# Reading a minibinder's interface with SufU

A tyrosine sits in a loop of SufU, a zinc-dependent sulfurtransferase from Deinococci, sharing a surface with several leucines and charged side chains. That surface is our target, and the binder is a helical protein of 72 residues.

Target sequence: MGLLEELYREIILRHYKNPQNYGELPGARLRVKGENPSCGDQVELQIETDGQRITELRFLGQGCAISQASASLMTELVKGKSWEEALALERKFKAMVVDGAPPAPELGDLAALSGVHRLPARVKCATLAWNALEQAAREAAGG

Starting binder: DPQEEREEKIFFALLQVLFELQDAFDDTDDKGERRAIARAMRKTIRLMRKYAPMFAQFIDSIEEDIEYIVNN

A model of the two together, with the target as the first chain:
Amino acid sequence: MGLLEELYREIILRHYKNPQNYGELPGARLRVKGENPSCGDQVELQIETDGQRITELRFLGQGCAISQASASLMTELVKGKSWEEALALERKFKAMVVDGAPPAPELGDLAALSGVHRLPARVKCATLAWNALEQAAREAAGG
Amino acid sequence: DPQEEREEKIFFALLQVLFELQDAFDDTDDKGERRAIARAMRKTIRLMRKYAPMFAQFIDSIEEDIEYIVNN
């Protein structure tokens, strides 16, 4: 299976066309922006949290198919989880797309992004929303 | 919507053509064959834009990855 086929699976297309949790979250008190300076992709996470758990999560942004699908899949996976659980998932995701580790089962549909490790330019696209989530966790903890 | 369904069918058919062209590109070291296959991939991208315009942003992403693969 060639690299394009590994990367451009139907699940990636579906999340790009009809992203989950896309849009504004009115009244969200935690808002974090991320930007990929290499290509100008942008994301903004809008979050409700009780301090321990991600209770609501939406995203806005512009970017390539990979960054948008990654953001959509991320929000679907981490909504409702504790910040600790979300960051553990982030570590597993980055092991897959940066280091080429086999997809951990708990990543679910994010496994479709495993081909990203073979396209170095796409690593920043795939991790953009996750980096913003990590920053949001720091802000939720008070610094 | 019949028009959206038709564009989607065309998009996926041409996407499969791109997958097969990449396999052929990867299987040869001959520079002339690689150039000819790259031209075919670029033509396929043009057809996707013409006949499946609802996927334009997705096609942009695929084209970027194809150019990386072809040039590296």
């Amino acid at each position: 299976m060639g690299l394009l086929e590994e990367l451009y699976r139907e699940i990636i297309l579906r999340h790009y066309k009809n992203p989950q949790n896309y849009g504004e979250l009115p009244g969200a008190r935690l808002r974090v922006k991320g930007e990929n300076p290499s290509c100008g992709d942008q994301v903004e996470l809008q979050i409700e949290t009780d301090g321990q758990r991600i209770t609501e999560l939406r995203f806005l942004g512009q970017g390539c198919a990979i960054s948008q699908a990654s953001a959509s899949l991320m929000t679907e996976l981490v909504k409702g989880k504790s910040w600790e659980e979300a960051l553990a998932l982030e570590r597993k995701f980055k092991a897959m797309v940066v280091d080429g580790a086999p997809p951990a089962p708990e990543l679910g549909d994010l496994a479709a992004l495993s081909g990203v490790h073979r396209l170095p330019a796409r690593v920043k696209c795939a991790t953009l929303a996750w980096n913003a989530l990590e920053q949001a966790a720091r802000e939720a903890a008070g610094g | 919507d019949p028009q959206e369904e038709r564009e989607e069918k065309i998009f996926f058919a041409l996407l499969q053509v791109l997958f097969e062209l990449q396999d052929a590109f990867d299987d040869t070291d001959d520079k002339g064959e690689r150039r000819a296959i790259a031209r075919a991939m670029r033509k396929t991208i043009r057809l996707m834009r013409k006949y499946a315009p609802m996927f334009a942003q997705f096609i942009d992403s695929i084209e970027e990855d194809i150019e990386y693969i072809v040039n590296n």

All structures and shifts in binding here are predictions, and none is measured. Each mutant is built from, and compared with, the best design so far. Changes are always in the binder.

## M54E and I69K

Q: What happens when loop residue M54 becomes glutamate and I69, in helix 3, becomes lysine?

A: Predicted binding is far weaker. Beforehand, M54 grazes target K17 and I69 rests against target L3 and L4; afterward, the binder cannot be placed reliably. A charge beside those leucines is plausibly costly, but the two changes cannot be separated.

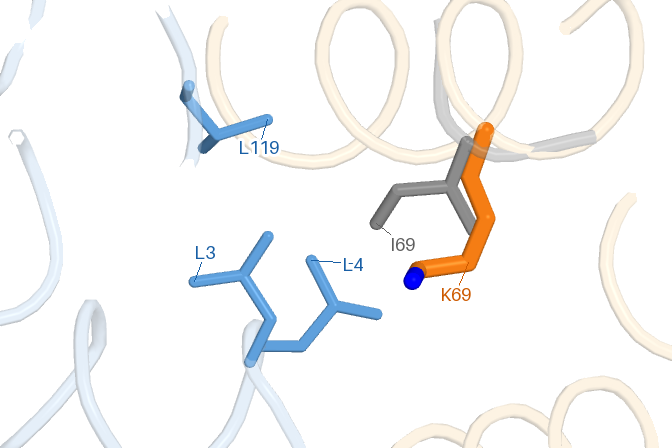
I69K overlaid on the earlier pose, with the old side chain gray, the new one orange, and target L3, L4 and L119 blue. These views use one predicted model apiece and draw its polar contacts as dashes; the text goes by what most predictions agree on, which may be fewer bonds.

## I62V

Q: Does shortening I62, in helix 3, to valine matter?

A: Predicted binding is about the same, so isoleucine stays. Both branched side chains lie against target Y8, suggesting that the extra carbon adds little.

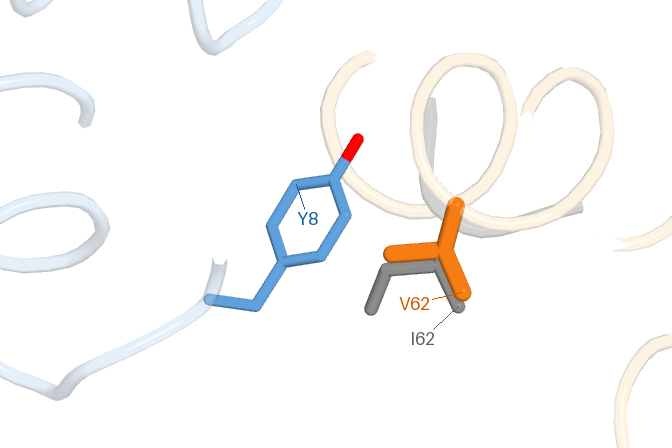
I62V beside target Y8.

## Q22E

Q: What follows when Q22, in helix 1, becomes glutamate?

A: The calculation favors it, and E22 is carried forward. It keeps glutamine's hydrogen bonds to the backbone of target L3 and L4, and its packing extends from target G2 and L4 to include L3. A negative charge probably suits the exposed backbone NH groups where a target helix begins.

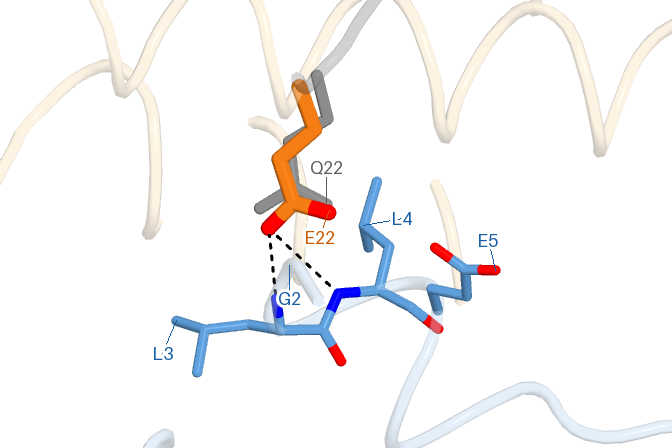
Q22E with target G2, L3, L4 and E5.

## Q57G

Q: How does glycine fare in place of Q57, in helix 3?

A: Predicted binding is stronger, and G57 is kept. Glutamine's hydrogen bond and packing with target Y16 give way to a faint touch, while binder F58 gains contact with target I12. Removing the side chain may let the neighboring ring settle more fully.

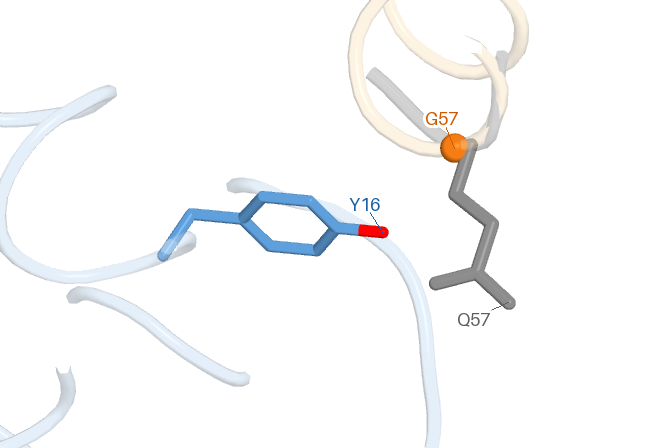
Q57G beside target Y16.

## F58H

Q: What if F58, in helix 3, becomes histidine?

A: This is predicted to destabilize the complex greatly. Phenylalanine touches target Y8, I12, L13, Y16 and A65, whereas histidine retains only A65. Binder F11 and F55 also lose target L13, and binder S61 loses its backbone hydrogen bond to target Y8. A smaller, polar ring seems unable to fill this hydrophobic patch.

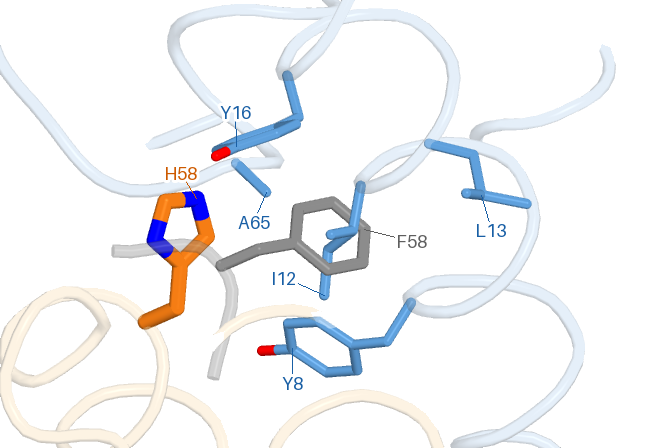
F58H among target Y8, I12, L13, Y16 and A65.

## D65M

Q: What does methionine do in place of D65, in helix 3?

A: The calculation strongly disfavors it. Aspartate lies against target Y8 and R122, hydrogen bonding to the first and forming a salt bridge with the second. The mutant has no dependable pose, probably because methionine cannot replace these polar links.

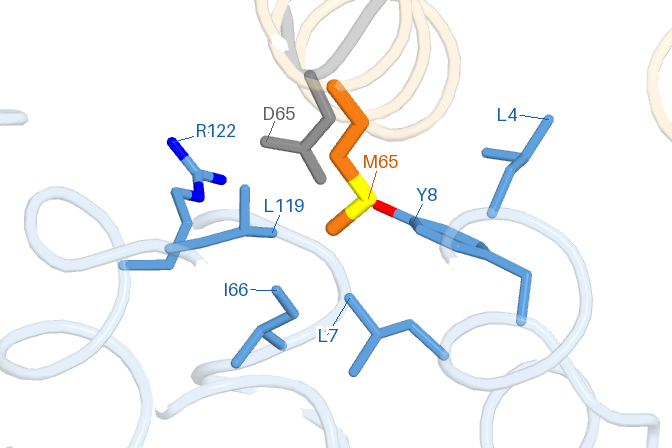
D65M with target L4, L7, Y8, L119 and R122.

## D65I

Q: And branched isoleucine at the same position?

A: Predicted binding is again much weaker. Isoleucine meets target L3, L4 and Y8 in a shifted pose, without aspartate's polar links. Binder L18 and I62 gain target L4, but binder F11 and F55 lose target L13. The new packing apparently cannot repay the losses.

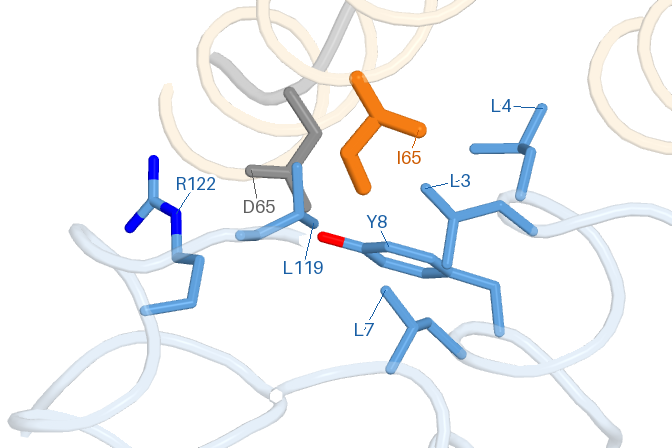
D65I with target L3, L4, Y8 and R122.

## D23L

Q: What comes of exchanging D23, in helix 1, for leucine?

A: The change is predicted to stabilize the complex, and L23 joins the best design so far. Aspartate sits near target E5, another negative charge, while leucine only brushes target M1 and G2. Relief of repulsion is a likelier cause than new packing.

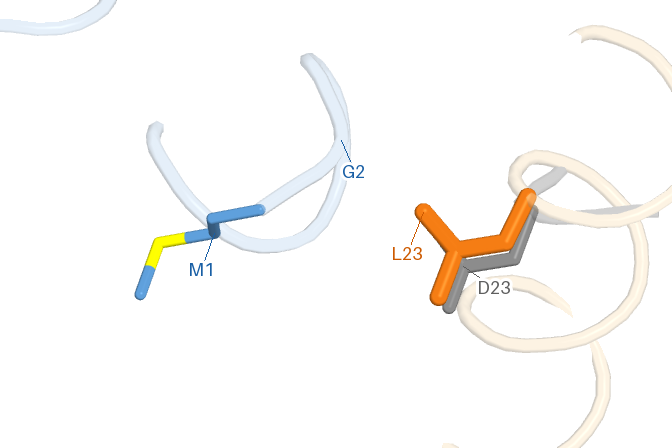
D23L near target M1 and G2.

## F11L

Q: How does leucine compare with F11, in helix 1?

A: The calculation has no clear preference, so F11 stays. Packing against target L13 dwindles to a light touch, but binder E8 gains contact with that leucine and a salt bridge to target K17. These effects may cancel.

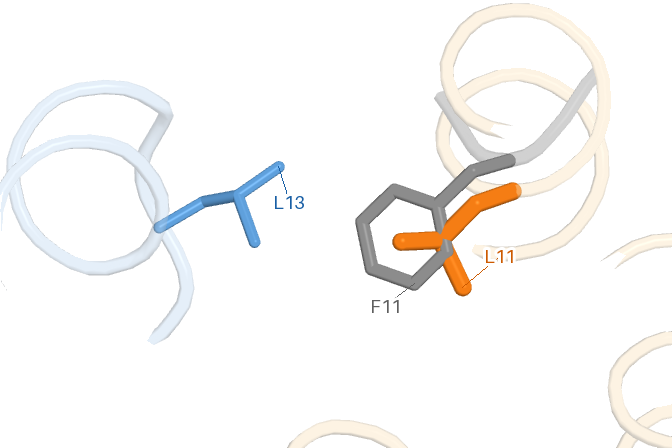
F11L beside target L13.

## I69A

Q: What if I69, in helix 3, becomes alanine?

A: Predicted binding weakens sharply. Isoleucine nestles against target L3 and L4, whereas alanine makes no lasting contact with the target. A methyl group appears too short to cover this leucine pair.

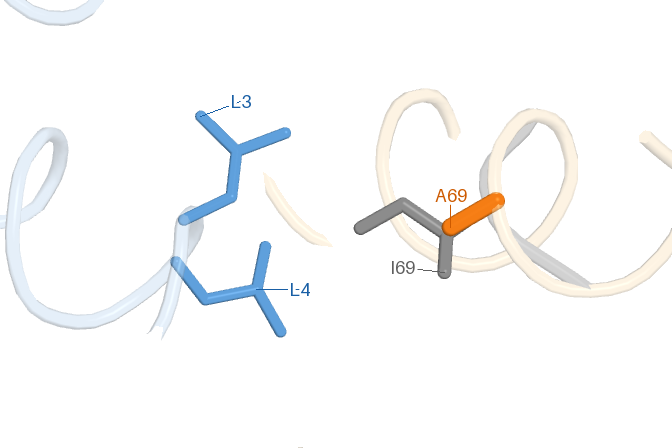
I69A with target L3 and L4.

## L15Y

Q: What does tyrosine do in place of L15, in helix 1?

A: It is heavily disfavored by the calculation. Leucine only skims target Y8, and the mutant has no trustworthy pose. So slight a contact does not explain the loss, though the larger ring may crowd the interface or the binder's own helices.

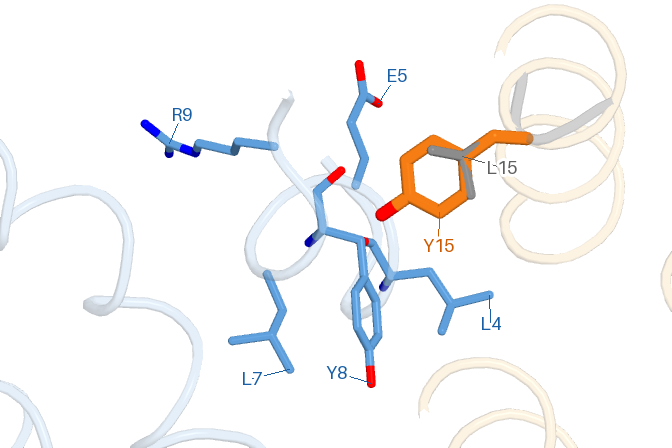
L15Y overlaid on the earlier pose, with target L4, E5, L7, Y8 and R9.

## E22N

Q: How does asparagine fare in place of E22, in helix 1?

A: Predicted binding is weaker. The hydrogen bonds to the backbone of target L3 and L4 survive, but packing against target G2 and L3 is lost. Since glutamine also trails glutamate, charge probably matters here, and reach may too.

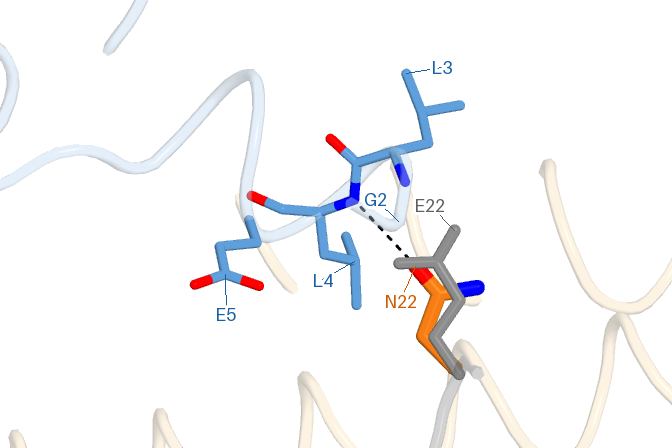
E22N with target G2, L3, L4 and E5.

## F11L and I66V

Q: What happens when F11L, in helix 1, is paired with I66V, in helix 3?

A: The pair is favored by the calculation, and both changes are kept. L11 only grazes target L13, which binder E8 now contacts, and V66 rests on target L4 as isoleucine does. F11L alone is neutral, pointing to valine or the combination, but the contacts offer no clear reason.

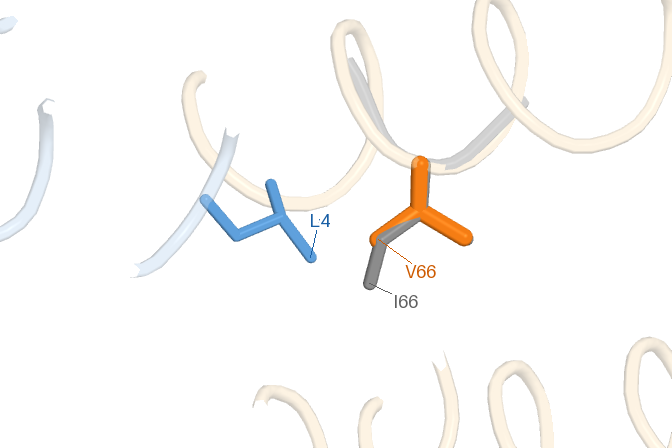
I66V beside target L4.

## L11Q

Q: What if L11, in helix 1, now becomes glutamine?

A: A large destabilization of the complex is predicted. Leucine has only marginal contact with target L13, yet the mutant cannot be placed with confidence. As phenylalanine and leucine both serve, the position may need a nonpolar side chain, perhaps to support the binder's own packing.

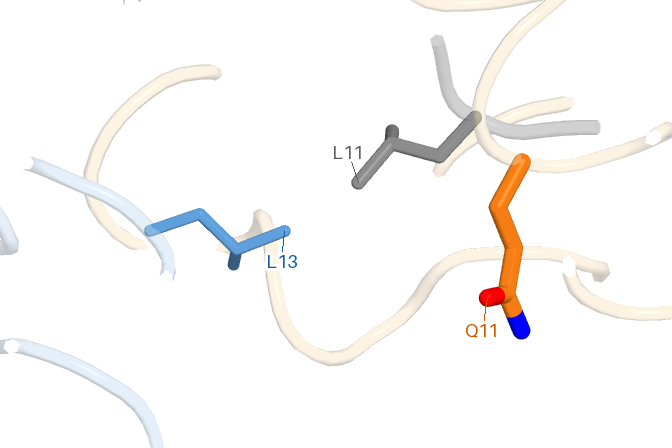
L11Q overlaid on the earlier pose, beside target L13.

## D65L

Q: How does leucine fare in place of D65, in helix 3?

A: Predicted binding is far weaker. Leucine reaches target L3, L4, Y8 and L119, but gives up the hydrogen bond to target Y8 and the salt bridge with target R122. Binder S61 gains a hydrogen bond to target Y8 and loses its bond to the backbone of target A65. As with methionine and isoleucine, the missing carboxylate is the likely cause.

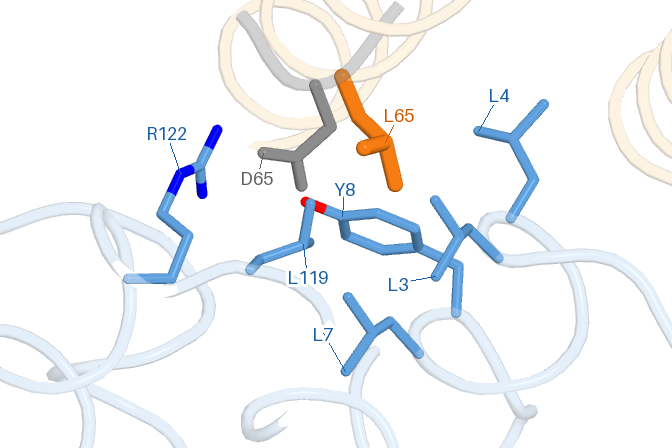
D65L with target L3, L4, Y8, L119 and R122.

## F55Y

Q: What follows when loop residue F55 becomes tyrosine?

A: Predicted binding is essentially unchanged, and F55 stays. Both rings lie against target L13 and K17, and tyrosine adds a hydrogen bond to that lysine. The bond may simply replace one made with water.

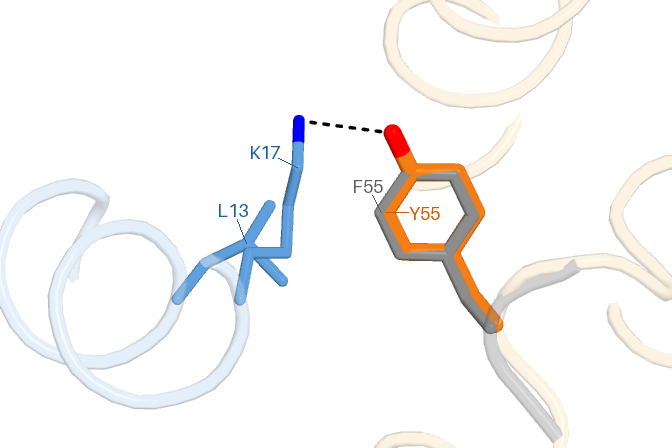
F55Y with target L13 and K17.

## What this target wants

The best design overall carries F11L, Q22E, D23L, Q57G and I66V. Its predicted binding is far stronger than that of the start, and its interface is modelled with confidence.

Final binder: DPQEEREEKILFALLQVLFELELAFDDTDDKGERRAIARAMRKTIRLMRKYAPMFAGFIDSIEEDVEYIVNN

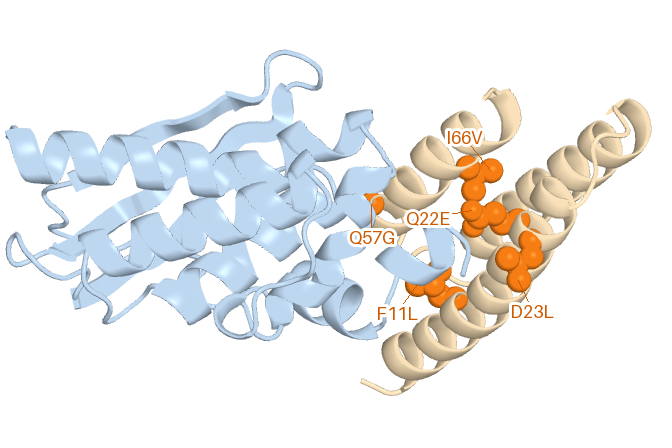
The whole final complex, with the target pale blue, the binder pale orange and the side chains that differ from the start as orange spheres.

The predictions favor hydrophobic anchors combined with well-placed acids. Binder position 58 suits a large nonpolar ring among target Y8, I12, L13, Y16 and A65, and position 69 a hydrophobic side chain long enough to reach target L3 and L4. Aspartate at binder position 65 links target Y8 and R122, while glutamate at 22 meets the backbone of target L3 and L4.

Elsewhere on the binder, the calculation favors uncharged leucine at 23 and glycine at 57, and favors valine at 66 together with leucine at 11. It accepts isoleucine or valine at 62, and phenylalanine or tyrosine at 55. It disfavors an acid near target E5, glutamine at binder position 11, tyrosine at 15, histidine at 58, alanine at 69, and trading the polar links of D65 for hydrophobic contact.